The starting nanobody covered a mostly loop-built surface of its target, a zinc-finger domain protein from Gammaproteobacteria annotated as a transcription factor. The patch joined a cysteine-bearing loop near the N-terminus, a helical stretch and the loop after it.

Target: MQCPKCLSDMTVIDYQGIEIDRCSDCFGMFFDHLEKEDLKALEGADSIDIGDEFVGARFNEILDVPCPKCNVKMDHVLHKEPFEIKFESCPQCHGAYFDAGEFRDYMEEEIFDQFQDIVRHIE

Starting nanobody: EVQLVESGGGLVQPGGSLRLSCAASGRIFRITRAGWFRQAPGKGRELVASIDLETDITYYPDSVEGRFTISRDNAKRMVYLQMNSLRAEDTAVYYCAANVEYPSGRFKQYWGQGTQVTVSS

The two are predicted to dock like this:
Amino acid sequence: MQCPKCLSDMTVIDYQGIEIDRCSDCFGMFFDHLEKEDLKALEGADSIDIGDEFVGARFNEILDVPCPKCNVKMDHVLHKEPFEIKFESCPQCHGAYFDAGEFRDYMEEEIFDQFQDIVRHIE
Amino acid sequence: EVQLVESGGGLVQPGGSLRLSCAASGRIFRITRAGWFRQAPGKGRELVASIDLETDITYYPDSVEGRFTISRDNAKRMVYLQMNSLRAEDTAVYYCAANVEYPSGRFKQYWGQGTQVTVSS
Repeated sequence: MQCPKCLSDMTVIDYQGIEIDRCSDCFGMFFDHLEKEDLKALEGADSIDIGDEFVGARFNEILDVPCPKCNVKMDHVLHKEPFEIKFESCPQCHGAYFDAGEFRDYMEEEIFDQFQDIVRHIE
Repeated sequence: EVQLVESGGGLVQPGGSLRLSCAASGRIFRITRAGWFRQAPGKGRELVASIDLETDITYYPDSVEGRFTISRDNAKRMVYLQMNSLRAEDTAVYYCAANVEYPSGRFKQYWGQGTQVTVSS
């Protein structure tokens, strides 16, 4: 599986039965499917988002991001209020892609409820 | 069928420069991203540069940052890698890769056959 933004290989991580692919160079992450129940199982998993957020920010403006699993365009999810939350979501497999640092940020206590609500509505 | 062909490899002294070229041919709707990878004997393939062809956003790993520059000429369907300040550890086969979008909205990644770069005294 290739990173949809930098083209490098992705490494598979299994966290509590949830498969996560992380880019070996830019450290963006793809979640095979992302549902509200998965986020509860992923509490404490922010430590797997090890990438440099400044590297991740370089990719914020990239358009036409293909799903690394399905090879179709992903939807650009963006919610600005009260907290800015942005990531890519595949309309076909419901996988989610985060630039380095994004998942870690959204798992913070203040943001997590909003993040869960966004994931619920994408389903 | 899309084909990618690398050229410009060769033997160069440490501190020298090379420019690699990647030519894309075939029926191409749109190339959205391109990259250069390298593979040294006994090692895995590693990214050395990538570019988003719509936004010109580039990425380089630390090992080549400041020394390598990826660029493109869309009219000629060419992607280039300028390699400066070459070191012995840059010796590898260099591969071009590209993501191609099709009118259906599907993407496919293509790879070239590789070109050898050797940095030696």

Every structure and outcome here came from computation, and none was checked by experiment. Numbering is sequential along each chain, with no antibody scheme applied.

The binder's CDR1 reached target Pro4, Lys5, Leu7 and Asp64. CDR2 lay against target Asp25 and the Phe59 to Ile62 stretch, CDR3 against Pro66 and Asn71 to Lys73, and the framework against Cys6 to Ser8. Each round was compared with the parent, the best design up to then.

## Round 1

R33K/I57F was predicted to bind much more weakly. Binder Arg33 had hydrogen-bonded to the backbone of target Pro4 and Asp64, while Ile57 rested on target Glu61 and Ile62. Lysine keeps the charge but may not bridge two backbone sites as arginine can, and phenylalanine needs more room. The variant could not be placed reliably, so both explanations remained inferences.

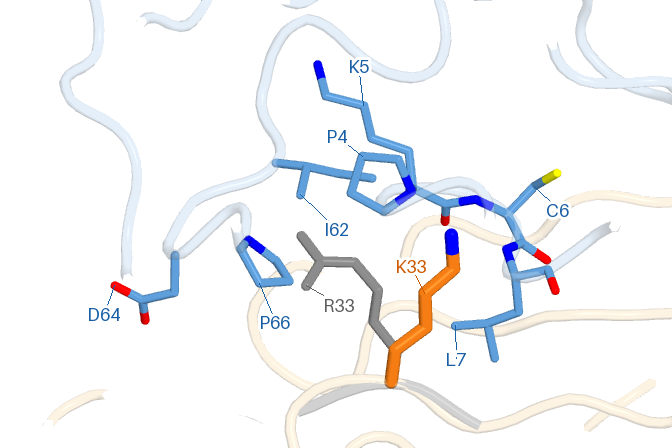
R33K laid onto the parent's pose, with the old side chain gray, the new one orange and target residues including Pro4 and Asp64 blue. Only one of the repeated predictions is pictured each time, with dashes for its possible hydrogen bonds; the description keeps to bonds found in a majority of the models.

## Round 2

Computed binding fell sharply with D52L/G105W. Binder Asp52 had leaned on target Ile62, and Gly105 only grazed target Asn71 to Lys73. Leucine might seem a natural partner for isoleucine, but tryptophan in place of glycine could have crowded or reshaped CDR3. No dependable complex emerged.

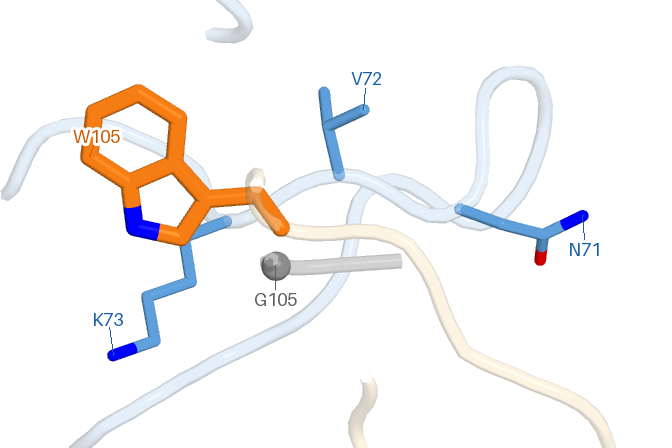
G105W overlaid on the parent's pose beside target Asn71, Val72 and Lys73.

## Round 3

R33M/A34L was predicted to impair binding severely. Methionine cannot donate the hydrogen bonds that binder Arg33 made to the target backbone. Ala34 had only brushed target Leu7, and a leucine there may have strained the nanobody itself. The binding geometry became uncertain.

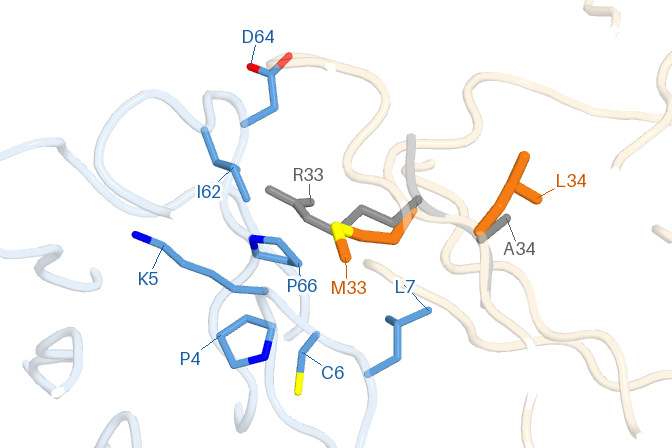
R33M/A34L on the parent's pose, near target Pro4, Leu7 and Asp64.

## Round 4

With T55V/R106L/F107Y, computed binding went down. Binder Thr55 and Arg106 had been marginal contacts, whereas Phe107 lay on target Pro66, Val72 and Lys73 and made a backbone hydrogen bond with Asn71. Tyrosine could in principle do the same, so these contacts did not explain the loss, and the new placement was unresolved.

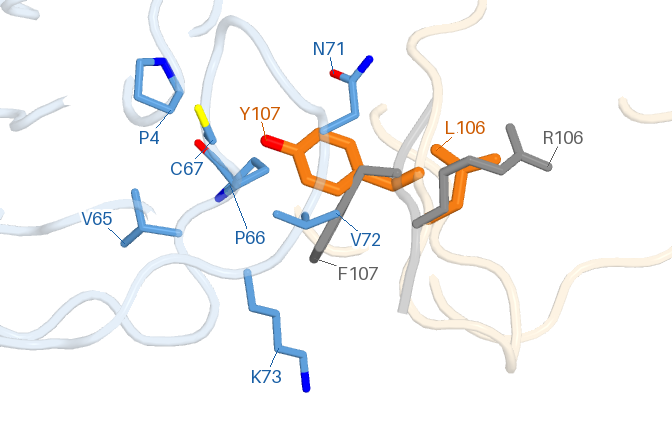
F107Y and R106L on the parent's pose, with target Pro66 and Asn71 to Lys73.

## Round 5

S50K/D52W/I57F/Y59F was predicted to bind far more weakly, with no trustworthy pose. Binder Ser50 had skimmed target Lys5 and Cys6, Asp52 and Ile57 met target Ile62, and Tyr59 hydrogen-bonded to the backbone of target Asp25. Three larger side chains may have overfilled this face, and Lys50 could have put like charges together.

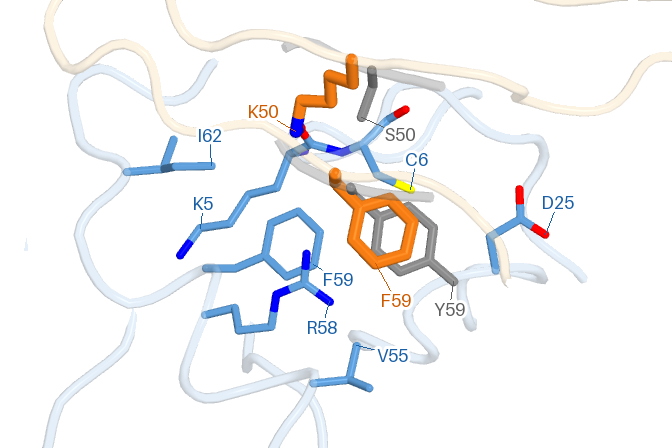
Y59F and S50K near target Lys5, Cys6, Asp25 and Phe59.

## Round 6

E54D/N99Q/S104N/R106L was predicted to improve binding and became the parent. Binder Glu54 had sat close to target Asp64, and the shorter aspartate withdrew from that like-charge encounter. Gln99 reached far enough to settle against target Leu7 and Pro66, which asparagine had only grazed. Asn104 made no lasting contact and Leu106 stayed peripheral. Less repulsion and better packing were plausible contributors, though neither was isolated.

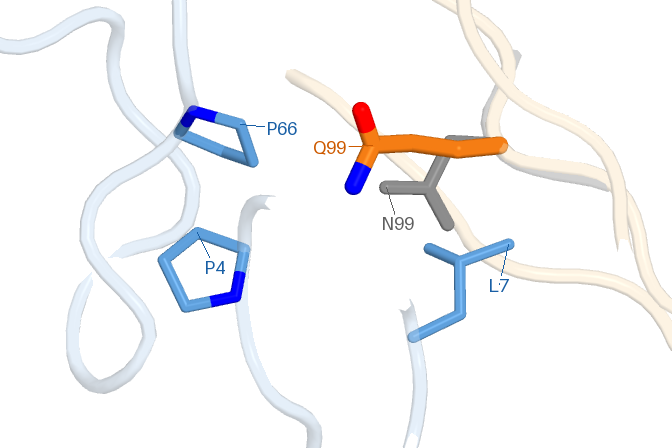
N99Q with target Pro4, Leu7 and Pro66.

## Round 7

T55V/F107Y sent computed binding steeply down. Binder Thr55 had lightly touched target Glu61 and Ile62, and Phe107 still lay on target Pro66. One replacement removed a hydroxyl and the other added one, but with no reliable structure neither could be singled out.

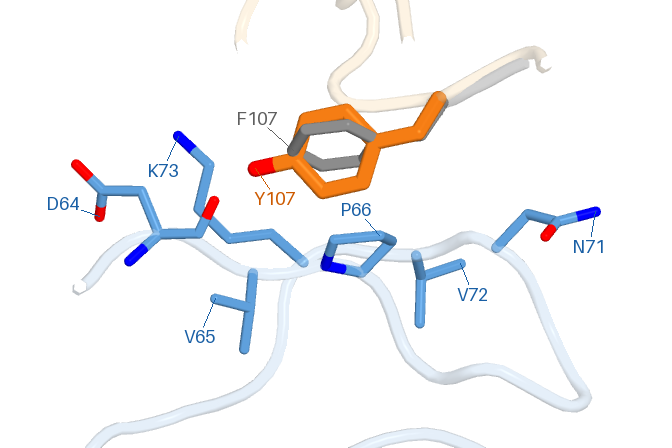
F107Y on the parent's pose among target Pro66, Asn71 and Lys73.

## Round 8

T32A/T55V/F107Y was predicted to bind much more weakly too. Binder Thr32 had no persistent target contact, and trimming it did not rescue the other two replacements. The complex again went unresolved.

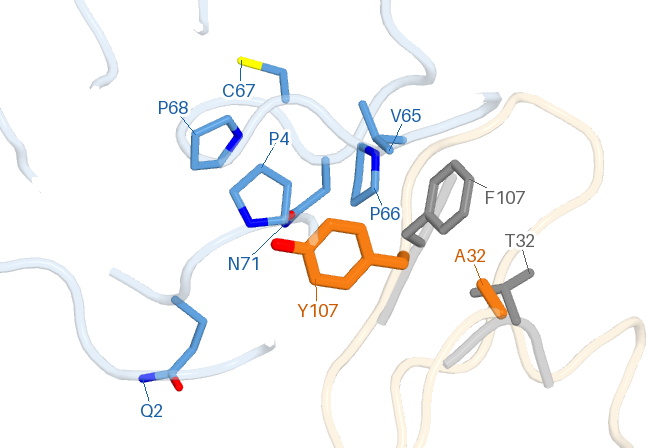
F107Y and T32A on the parent's pose, near target Gln2, Pro4 and Pro66.

## Round 9

Y59F/L106R left computed binding essentially unchanged, and the parent stayed. Binder Phe59 lost the hydrogen bond to target Asp25 but kept its ring against Asp25, Val55 and Phe59 of the target, adding Cys6 and Cys26. Binder Arg106 hydrogen-bonded to target Gln92 and the Cys70 backbone. Elsewhere, binder Ile57 gained a contact while framework Phe37 and Leu47 lost some. Gains and losses may have cancelled.

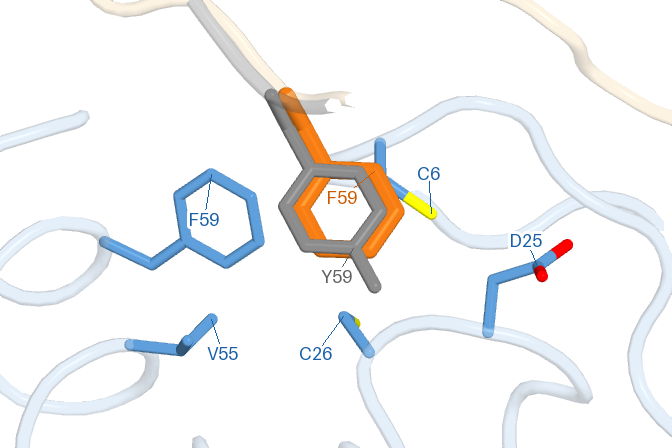
Y59F against target Cys6, Asp25, Cys26, Val55 and Phe59.

## Round 10

Y59R/L106I was predicted to impair binding greatly and gave no credible pose. Binder Leu106 had been peripheral, while the Tyr59 ring rested on target Val55 and Phe59. Arginine might appear to suit nearby target Asp25, but the tolerance of phenylalanine suggested that this site favored an aromatic ring.

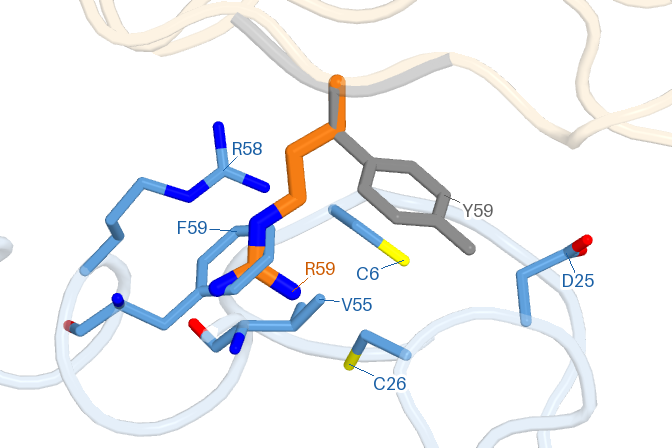
Y59R on the parent's pose near target Asp25, Val55 and Phe59.

## Round 11

Computed binding dropped heavily for A34G/Q109N. Binder Gln109 had rested against target Gln2, and Ala34 was just within reach of target Leu7. Both replacements shortened side chains, and glycine may have loosened the strand next to binder Arg33. The prediction was too uncertain to show this.

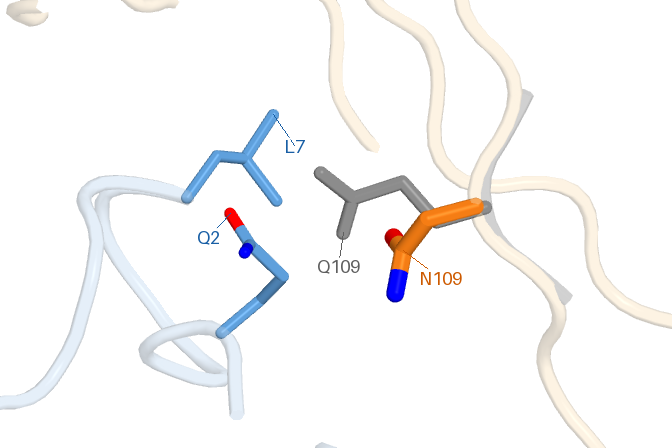
Q109N on the parent's pose with target Gln2 and Leu7.

## Round 12

L106W/Q109L was predicted to bind far more weakly. Binder Leu106 had skirted target Cys70 to Val72, and Gln109 met the polar target Gln2. Extra hydrophobic surface may have been poorly suited to these edges, although no firm pose was available to confirm it.

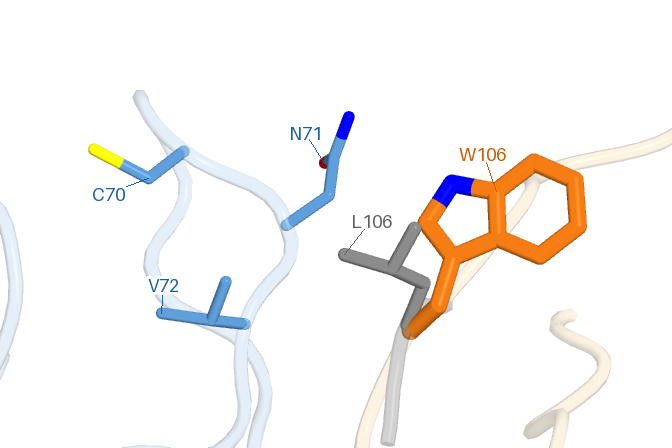
L106W on the parent's pose beside target Cys70, Asn71 and Val72.

## Round 13

T55V/F107Y/Q109N was predicted to impair binding badly. Shortening the binder's contact with target Gln2 did not offset the pair from round 7, and the placement stayed unreliable.

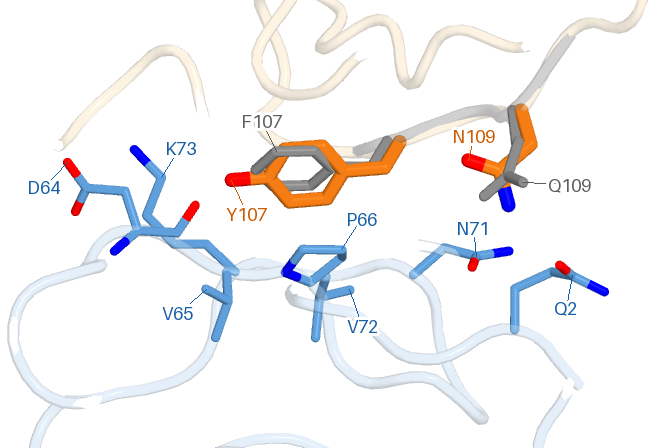
F107Y and Q109N on the parent's pose, with target Gln2, Pro66 and Asn71.

## Round 14

I28G/F107Y/Q109N was predicted to bind much more tightly and was carried forward. Binder Tyr107 kept the backbone hydrogen bond with target Asn71 and lay against Pro66, Asn71 and Lys73. Asn109 eased away from target Gln2, which binder Trp111 now met. Binder Gln99 gained a hydrogen bond to the target Pro4 backbone, while Arg33 left target Leu7.

Binder position 28 had no steady contact before or after, so any effect of glycine was probably through CDR1 conformation. Tyr107 and Asn109 were evidently acceptable in this setting. That cast suspicion on T55V, present in every earlier F107Y variant, though I28G might instead have made the difference.

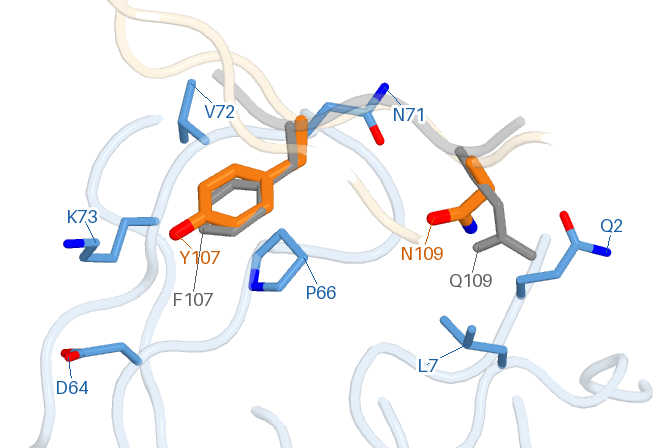
F107Y and Q109N with target Gln2, Leu7, Pro66, Asn71 and Lys73.

## Round 15

T55E/T58V/L106D/Y107R lowered computed binding drastically, leaving the pose undefined. Binder Glu55 could have approached target Glu61, while Arg107 replaced the ring on target Pro66 with a positive charge near Lys73. Either might repel. Binder Thr58 had bonded to target Arg58 through the backbone, which valine need not disturb, and position 106 had been marginal.

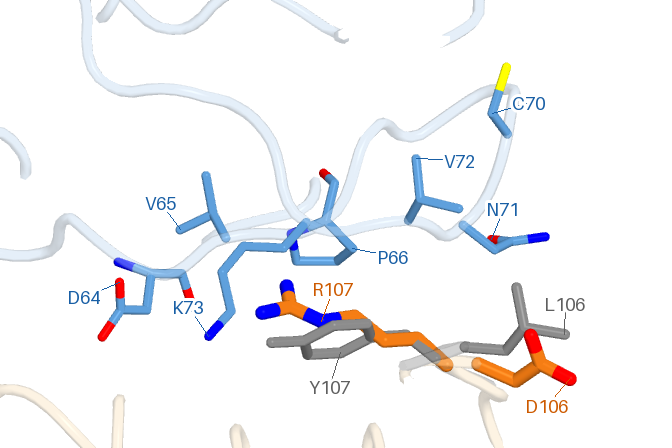
Y107R and L106D on the parent's pose near target Pro66, Asn71 and Lys73.

## Round 16

R33P/S50R/A97R/L106I was predicted to bind much more weakly. Proline removed the side chain linking binder position 33 to target Lys5 and Asp64. Binder Ser50 and Ala97 had been small residues facing target Cys6 and Leu7, probably with little room for arginines. No convincing complex was obtained.

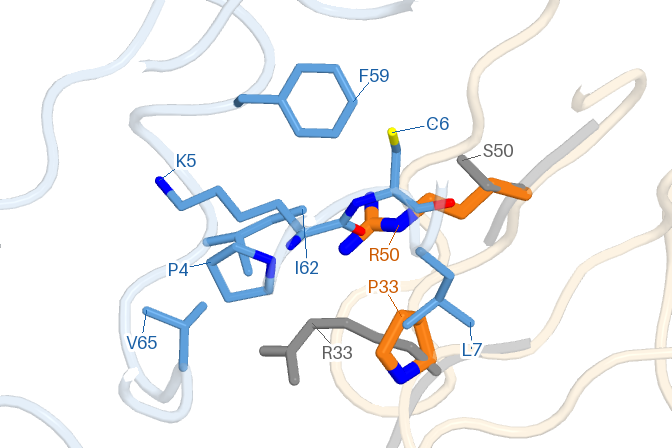
R33P and S50R on the parent's pose, near target Lys5, Cys6 and Leu7.

## Round 17

Computed binding went up with D54K/P103D, which became the parent. Binder Asp54 had made no steady contact, whereas Lys54 formed a salt bridge with target Asp64. Position 54 had thus gone from like charge, through disengagement, to opposite charge. This was the likelier source of the gain, although Asp103, with no lasting contact, could have altered CDR3.

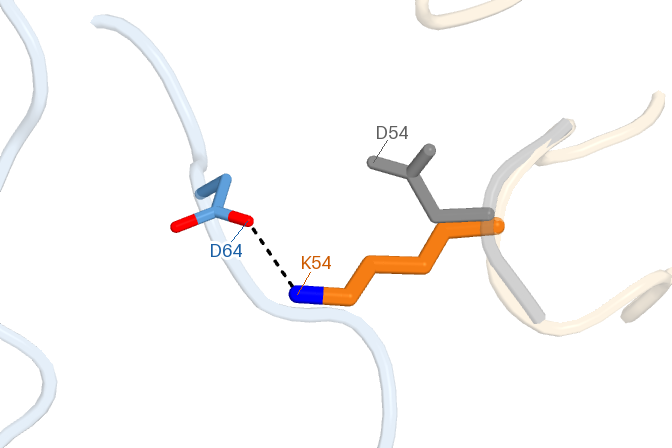
D54K with target Asp64.

## Round 18

S50P/G105L/Y107D was predicted to impair binding severely, and the parent was kept. Binder Asp107 gave up the ring against target Pro66, Pro50 could have distorted the strand facing target Cys6, and Leu105 added bulk beside target Asn71 to Lys73. Without a reliable pose, their shares were unknown.

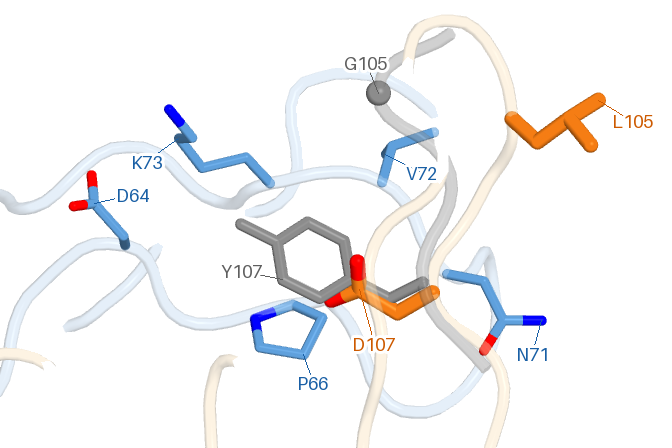
Y107D and G105L on the parent's pose beside target Pro66 and Asn71 to Lys73.

## What the predictions favored

The best design came from round 17 and carried I28G/E54K/N99Q/P103D/S104N/R106L/F107Y/Q109N. It had a confidently modelled interface and was predicted to bind much more tightly than the start.

Final nanobody: EVQLVESGGGLVQPGGSLRLSCAASGRGFRITRAGWFRQAPGKGRELVASIDLKTDITYYPDSVEGRFTISRDNAKRMVYLQMNSLRAEDTAVYYCAAQVEYDNGLYKNYWGQGTQVTVSS

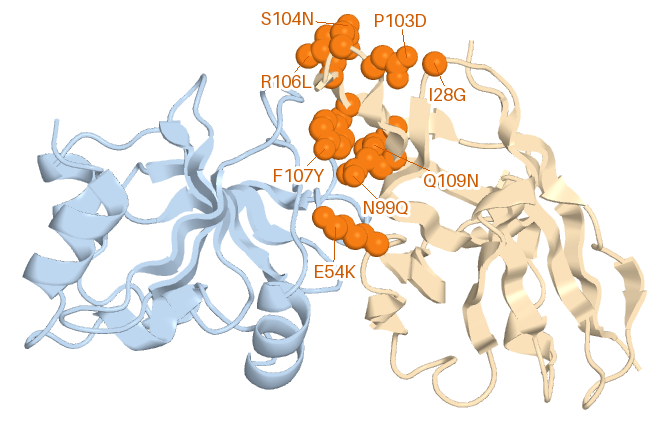
The final complex, with the target pale blue, the binder pale orange and side chains differing from the start as orange spheres.

The predictions favored hydrogen bonds to the target's loop backbone, from binder Arg33 to Leu63 and Asp64, Gln99 to Pro4, and the main chain at 107 to Asn71. They favored aromatic rings at binder 59, against target Val55 and Phe59, and at 107, against target Pro66. Binder Lys54 complemented target Asp64, Ile57 covered target Arg58 to Ile62, and framework Phe37 and Leu47 covered target Cys6 to Ser8.

Since replacements always came in groups, the cautions were tentative. The predictions argued against replacing binder Arg33, putting charges in place of either ring, enlarging positions 50, 52, 57 or 105, and changing Ala34 or Thr55.